The target is a bacterial acylphosphatase: MKQQIHVWYAGRVQGVGFRMTAEEAAHRTAVVGWVKNLRDGRVELVAEGEKQQLIELVDSIRYGPMRNFIQHIHVEWNPATNAFTKFGIRYF

The starting binder is a nanobody, numbered sequentially rather than by an antibody scheme: QLQLVESGGGLVQAGGSLRLSCTASGSVINMGWFRQGPGKEREFVAYILRSTGSTYYADSVKGRFTISRDNAKNTLYLQMNSLKSEDTAVYYCAAKPLDFGFGFVWGKGTRVTVSS

Modelled complex:
Amino acid sequence: MKQQIHVWYAGRVQGVGFRMTAEEAAHRTAVVGWVKNLRDGRVELVAEGEKQQLIELVDSIRYGPMRNFIQHIHVEWNPATNAFTKFGIRYF
Amino acid sequence: QLQLVESGGGLVQAGGSLRLSCTASGSVINMGWFRQGPGKEREFVAYILRSTGSTYYADSVKGRFTISRDNAKNTLYLQMNSLKSEDTAVYYCAAKPLDFGFGFVWGKGTRVTVSS
């Protein structure tokens, strides 16, 4: 059963290649959705997929190359909207 | 009810090797090793994803430690080579059961002491 996570990353997460790293992790875990920078300096991510895929996405980001830039992660679980067909970077 | 049992800790001279094991009593997805040295906070050591098999390491252990798992035996391993006194710590196995979301179940730990 597909689910959605809505994730906010705080720390030195902008200007370090974070969104590209998250996109690569999303492709490897075969989830769909988006990642974007927020004006307050955080990175926001929405992903949809099976629960295990979503957990592996978040773990691959948390322990991957950007791990030392992340100070806080907040995750909310939601029903999947099924509105996405790919994972991409958003600028707005 | 999920339990993690570590083994393989002990006393070893600097430059030596140890292999830690951790067996899970039930179904888990991602697993990893963390450690807590004297007077320090628990820190990340190594992590392995179930589906992709991707591995991740703290910078301080990269090149010296190797994480692996045997999914059929529900067992996690940490091969520790070229041990340093700074590696002295209690090593904790951590695993994510699917129903815990992002939470870990923790083992009780196994002590590794590296002497000069």
């Amino acid at each position: 059963m597909k689910q959605q996570i809505h994730v906010w990353y705080a720390g030195r997460v902008q200007g370090v290649g974070f969104r590209m790293t998250a996109e690569e992790a999303a492709h490897r875990t075969a989830v769909v959705g988006w990642v974007k920078n927020l004006r307050d300096g955080r990175v926001e991510l929405v992903a949809e997929g099976e629960k295990q895929q979503l957990i592996e996405l978040v773990d691959s980001i948390r322990y991957g190359p950007m791990r030392n830039f992340i100070q806080h992660i907040h995750v909310e679980w939601n029903p999947a909207t099924n509105a996405f067909t790919k994972f991409g970077i958003r600028y707005f | 009810q999920l339990q993690l049992v570590e083994s393989g800790g002990g006393l070893v001279q600097a430059g030596g090797s140890l292999r830690l094991s951790c067996t899970a009593s039930g179904s888990v997805i991602n697993m990893g090793w963390f450690r807590q040295g004297p007077g320090k906070e628990r820190e990340f050591v190594a992590y392995i994803l179930r589906s992709t098999g991707s591995t991740y390491y703290a910078d301080s252990v990269k090149g010296r430690f190797t994480i692996s798992r045997d999914n059929a035996k529900n067992t996690l391993y940490l091969q520790m080579n070229s041990l340093k006194s700074e590696d002295t710590a209690v090593y904790y196995c951590a695993a994510k059961p699917l129903d815990f979301g992002f939470g870990f179940v923790w083992g009780k730990g196994t002590r590794v002491t590296v002497s000069s």

The site centers on the target's helical stretch from K51 to Y63, with R67 and the strand residues V75 and W77 nearby. Nothing here has been assayed: structures and binding outcomes alike are a model's predictions. Each candidate is made from the incumbent, the best design so far.

## Candidate 1

What happens with N30K/D99W? Predicted affinity decreases sharply, and the starting design stays. Binder N30 originally hydrogen-bonds to target D59, while binder D99 only grazes target K51. With both side chains enlarged, the model cannot place the binder reliably, so neither replacement can be singled out.

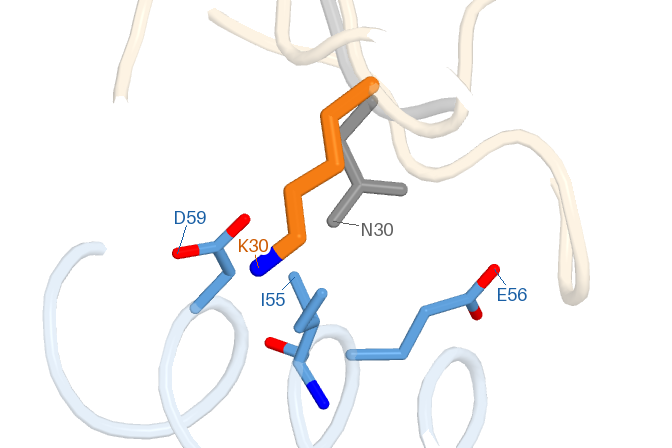
N30K is overlaid on the earlier pose near target I55, E56 and D59, with the old side chain gray, the new orange and the target blue. These views use one predicted model apiece and draw its polar contacts as dashes; only those that persist from model to model count as bonds in the text.

## Candidate 2

Does P97S make a difference? It is superior by the score and becomes the incumbent. Neither residue holds a lasting contact, but binder R50 gains a backbone hydrogen bond to target E56, and binder F102 reaches target I5. Removing proline's rigid ring may let the loop settle differently.

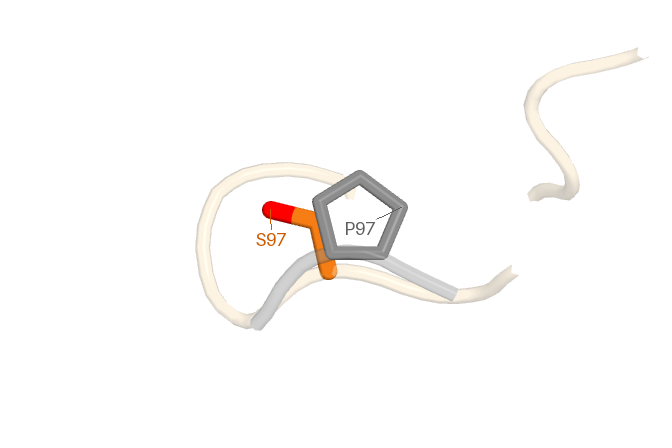
P97S is shown with no target residue close enough to draw.

## Candidate 3

How does I29L/F102L fare? Predicted affinity increases, and both replacements are kept. Binder L29 rests on target Q52 and I55, as isoleucine does. Binder L102 gives up target I5 but retains the hydrophobic patch of I55, V58, V75 and W77.

Elsewhere, binder L49 now meets target E56 and D59, and binder T52 bonds to E56, while binder R50 and S51 each lose a hydrogen bond. The benefit may lie in this repacking, though neither leucine is tested alone.

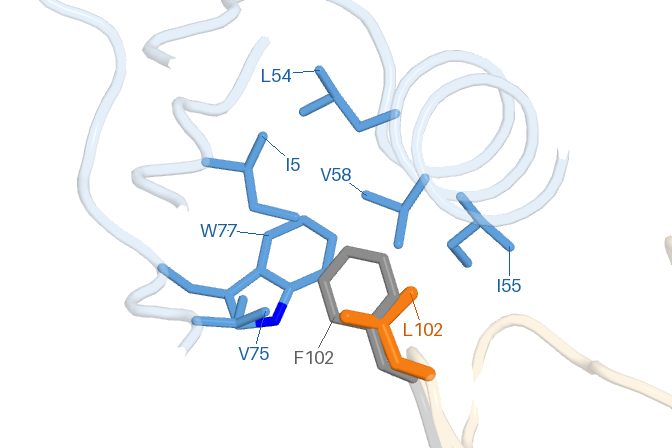
F102L is shown among target I5, L54, I55, V58, V75 and W77.

## Candidate 4

Where does S51K/L98W land? It is inferior by the score and is dropped. Both positions keep their contacts, binder 51 with target E56 and binder 98 with target K51 and Q52. However, binder L29 leaves target I55 and binder L49 leaves target D59, suggesting that the added bulk disturbs nearby packing.

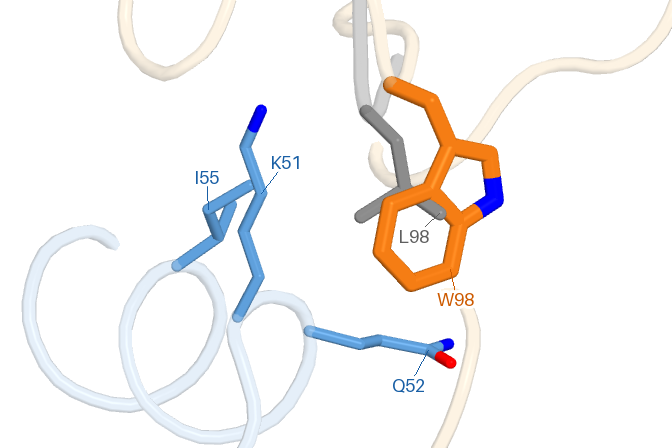
L98W appears beside target K51, Q52 and I55.

## Candidate 5

What follows from L29E/L98F? A large decrease in predicted affinity leaves the incumbent in place. Binder E29 trades packing against target Q52 and I55 for a hydrogen bond to Q52. Binder F98 lies against target K51 and I55 but lacks leucine's backbone bond to K51. Either a charge beside a hydrophobic surface or the missing bond could be costly.

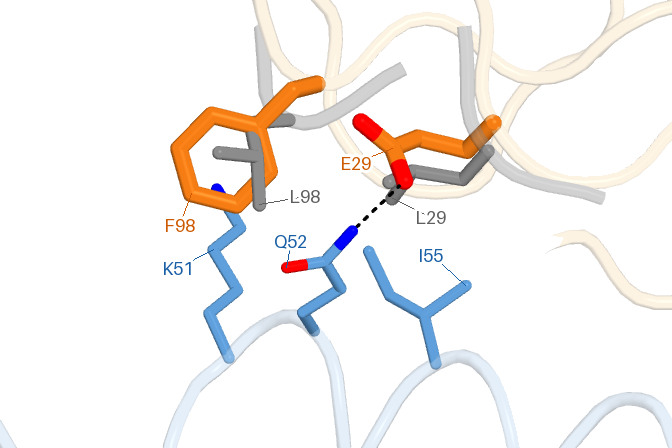
L29E/L98F is drawn with target K51, Q52 and I55.

## Candidate 6

How does T52S/K96S compare? It is inferior by the score and is set aside. Serine preserves binder T52's hydrogen bonds to target E56. At binder 96, it loses lysine's salt bridge to target D59 and most contact with target I55, which seems the likelier cause.

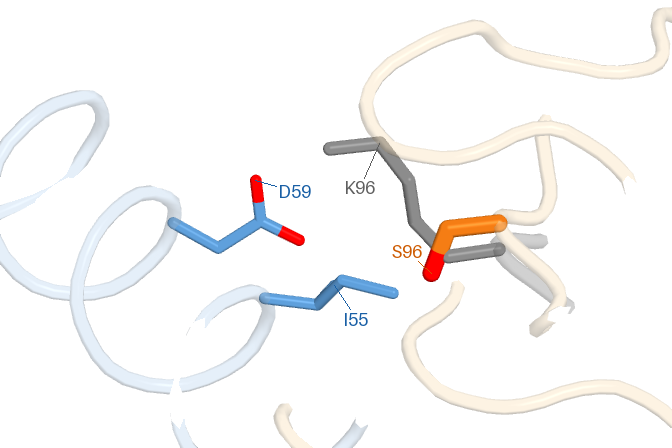
K96S is shown near target I55 and D59.

## Candidate 7

What does S51R/L102W do? Predicted affinity decreases, so the incumbent stands. Binder R51 adds a hydrogen bond to the backbone of target R28. Binder W102, despite its size, loses target I55 and W77, keeping only V58 and V75. The broad ring may fit this patch poorly, although the arginine could also contribute.

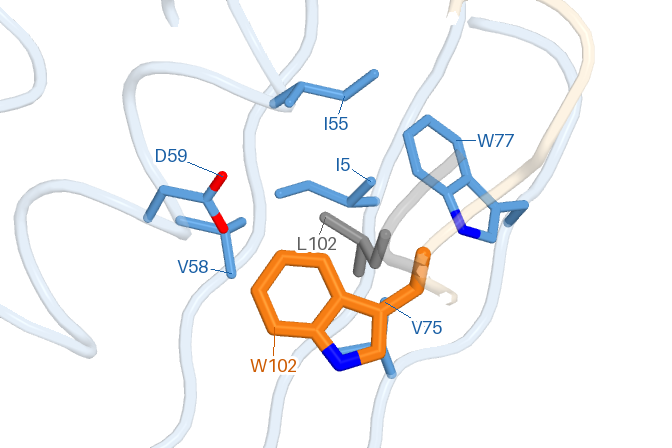
L102W appears with target I5, I55, V58, D59, V75 and W77.

## Candidate 8

Does R50G/S51L shift the prediction? The score is about level, and the pair is not adopted. Binder L51 extends its packing from target E56 to Q52 and Q53, and binder G50 makes a backbone bond to E56. These extra contacts bring no clear gain, perhaps because glycine's flexibility offsets them.

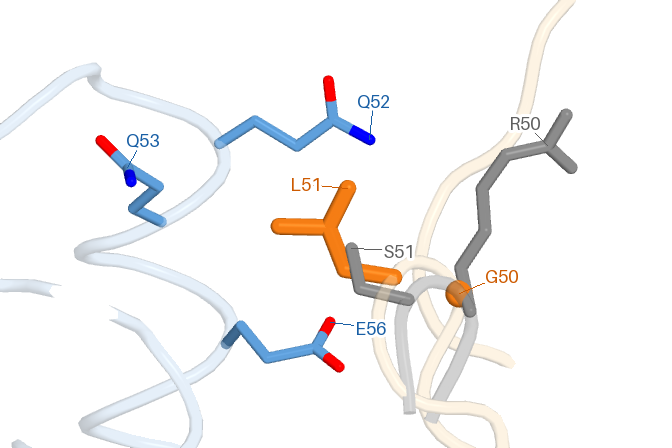
R50G/S51L is shown beside target Q52, Q53 and E56.

## Candidate 9

What comes of L98I? Predicted affinity is essentially unchanged, and leucine stays. Both isomers lie against target K51 and Q52 and make a backbone bond to K51, so the position of the branch seems unimportant.

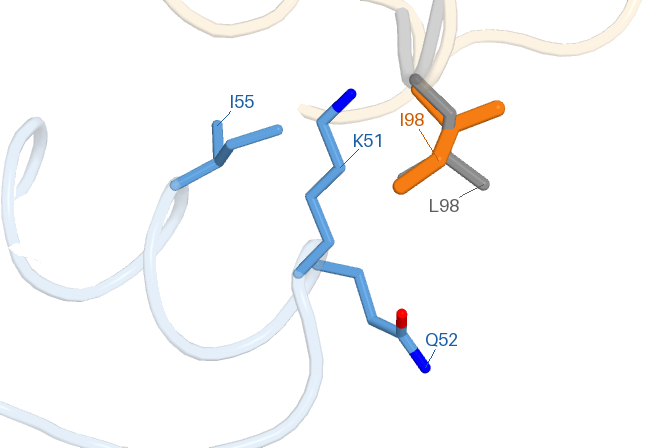
L98I is drawn near target K51, Q52 and I55.

## Candidate 10

How does Y56L turn out? It is far inferior by the score and is discarded. Binder Y56 covers target Y63 and G64, whereas leucine reaches only Y63. Binder L49 and S51 also lose packing against target D59 and E56, respectively. A flat ring can lie close over glycine, and may thereby steady the surrounding interface.

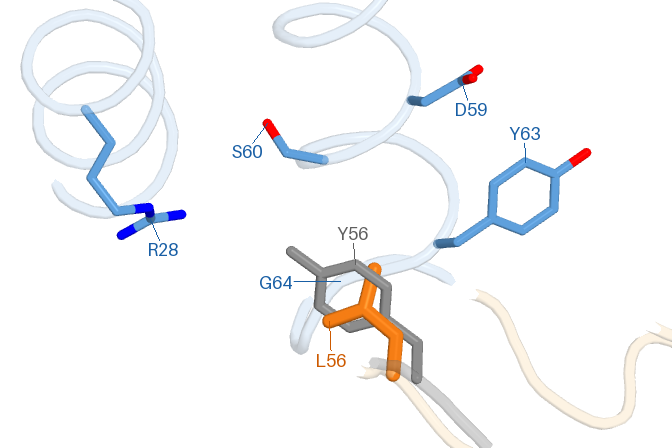
Y56L appears with target R28, D59, S60, Y63 and G64.

## Candidate 11

What is the effect of S51L/K96R? Predicted affinity increases, making this the incumbent. Binder L51 again spreads across target Q52, Q53 and E56. Binder R96 keeps the salt bridge to target D59 and the packing against I55, although it approaches the like charge of target R62. Binder R50 regains its backbone bond to target E56. Wider packing or arginine's broad charged group may help, but neither replacement is isolated.

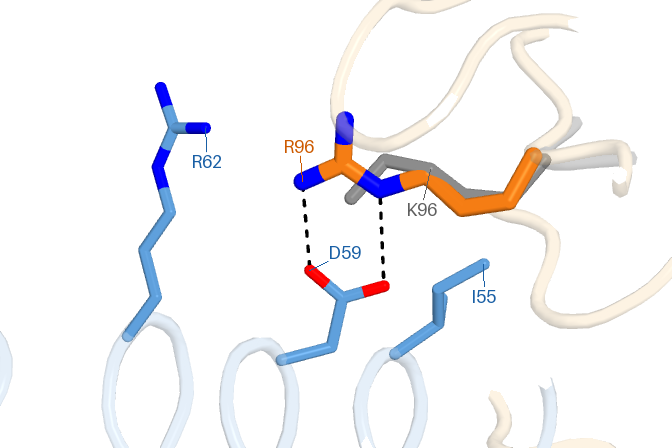
K96R is shown with target I55, D59 and R62.

## Candidate 12

Where does L51R/Y56T stand? It is inferior by the score and goes no further. Binder R51 forms a salt bridge with target E56 but surrenders leucine's packing and backbone bond. Binder T56 bonds to the backbone of target Y63 and touches R67, while leaving target S60 and G64. The new polar contacts apparently do not repay what is lost.

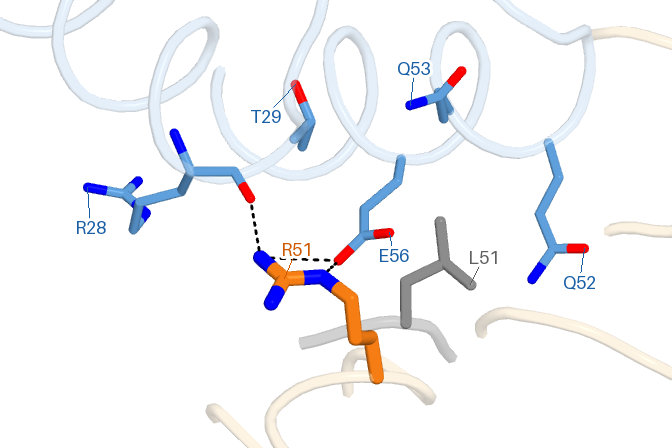
L51R is drawn among target R28, T29, Q52, Q53 and E56.

## Candidate 13

What happens with R96L? Predicted affinity decreases steeply, and arginine stays. Leucine cannot form the salt bridge and scarcely reaches target D59 or I55. Binder L29, L49 and L102 each lose a packing partner too, suggesting that position 96 helps seat the wider interface.

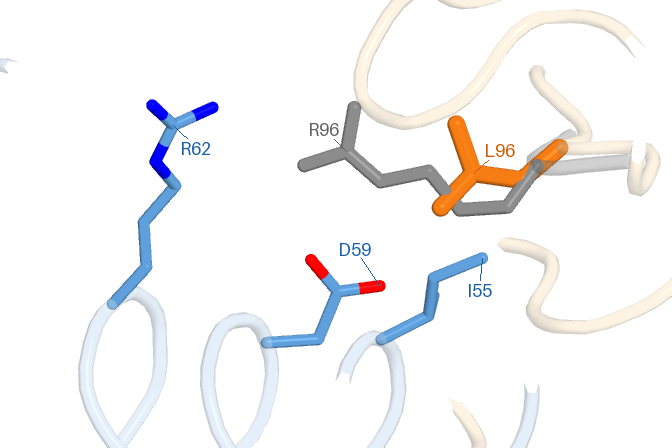
R96L appears near target I55, D59 and R62.

## Candidate 14

How does T52S/F104L score? It roughly ties with the incumbent, which is retained. Binder S52 again preserves the hydrogen bonds to target E56. Binder L104 largely loses phenylalanine's contact with target Y63, while binder L102 gains target I5. Both replacements seem tolerated, which supports blaming K96S in candidate 6.

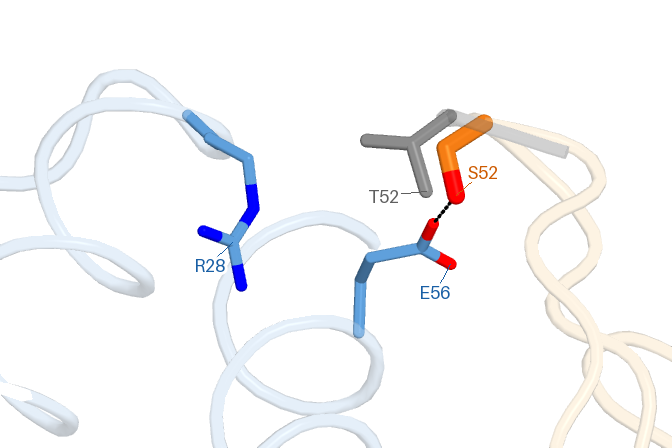
T52S is shown beside target R28 and E56.

## Candidate 15

Does L98Q matter? Predicted affinity holds about steady, and leucine is kept. Glutamine loses the packing against target K51 and Q52 but maintains the backbone bond to K51, so that packing appears dispensable.

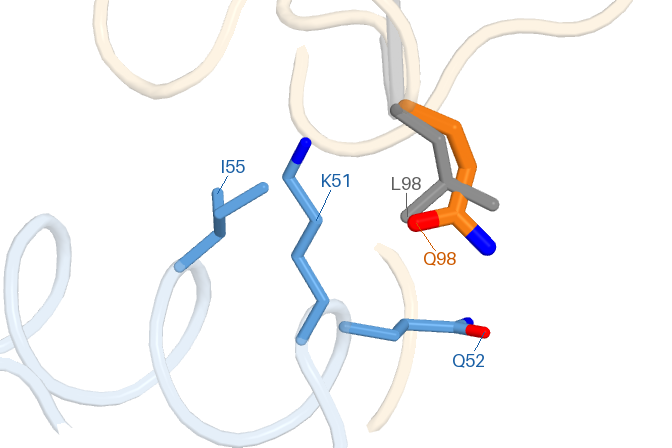
L98Q is drawn with target K51, Q52 and I55.

## Candidate 16

What does R96S bring? It is inferior by the score, and the incumbent remains. Serine loses the salt bridge to target D59 and only brushes I55, while binder L102 slips off target W77. The shared loss of the bridge plausibly explains why both serine and leucine fall short, but not why leucine costs more.

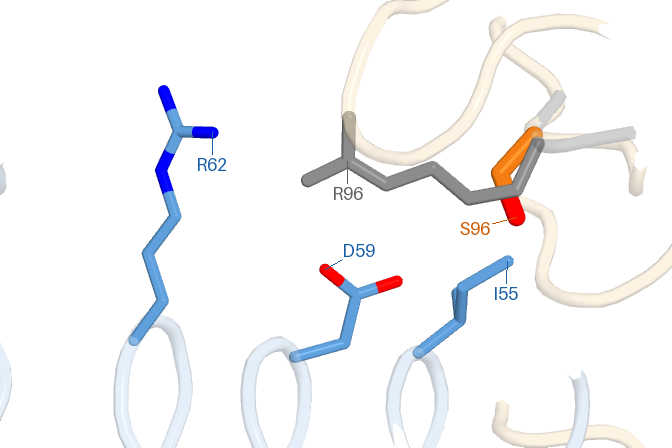
R96S appears beside target I55, D59 and R62.

## The resulting design

The best design is candidate 11, which carries I29L/S51L/K96R/P97S/F102L and is far superior to the start by the score: QLQLVESGGGLVQAGGSLRLSCTASGSVLNMGWFRQGPGKEREFVAYILRLTGSTYYADSVKGRFTISRDNAKNTLYLQMNSLKSEDTAVYYCAARSLDFGLGFVWGKGTRVTVSS

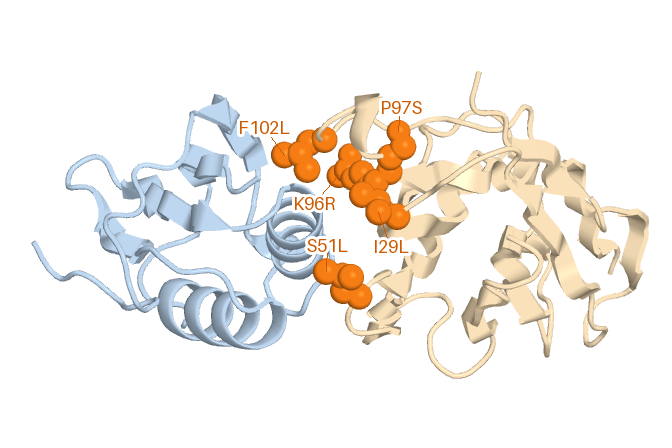
The whole complex shows the target in pale blue and the binder in pale orange, with side chains changed from the start as orange spheres.

The predictions favor a long, positive side chain at binder 96, paired with target D59, which also takes hydrogen bonds from binder N30 and Y47. They favor tyrosine at binder 56, lying over target S60, Y63 and G64. Medium-sized hydrophobic residues suit binder 29 and 102 around target I55, and leucine suits binder 51 along the helix. Either threonine or serine at binder 52 supplies a hydroxyl for target E56, and serine is preferred to proline at binder 97. Binder F34, F44, Y57 and D59 complete the modelled interface at target Y63 and R67, but are never varied.

Binder 98 accepts leucine, isoleucine or glutamine, all of which keep its backbone bond. The clearest things to avoid are a shorter, neutral residue at binder 96 and loss of the ring at binder 56. On the weaker evidence of paired replacements, the predictions also disfavor charges at binder 29, 30 and 51, and bulky aromatics at binder 98, 99 and 102.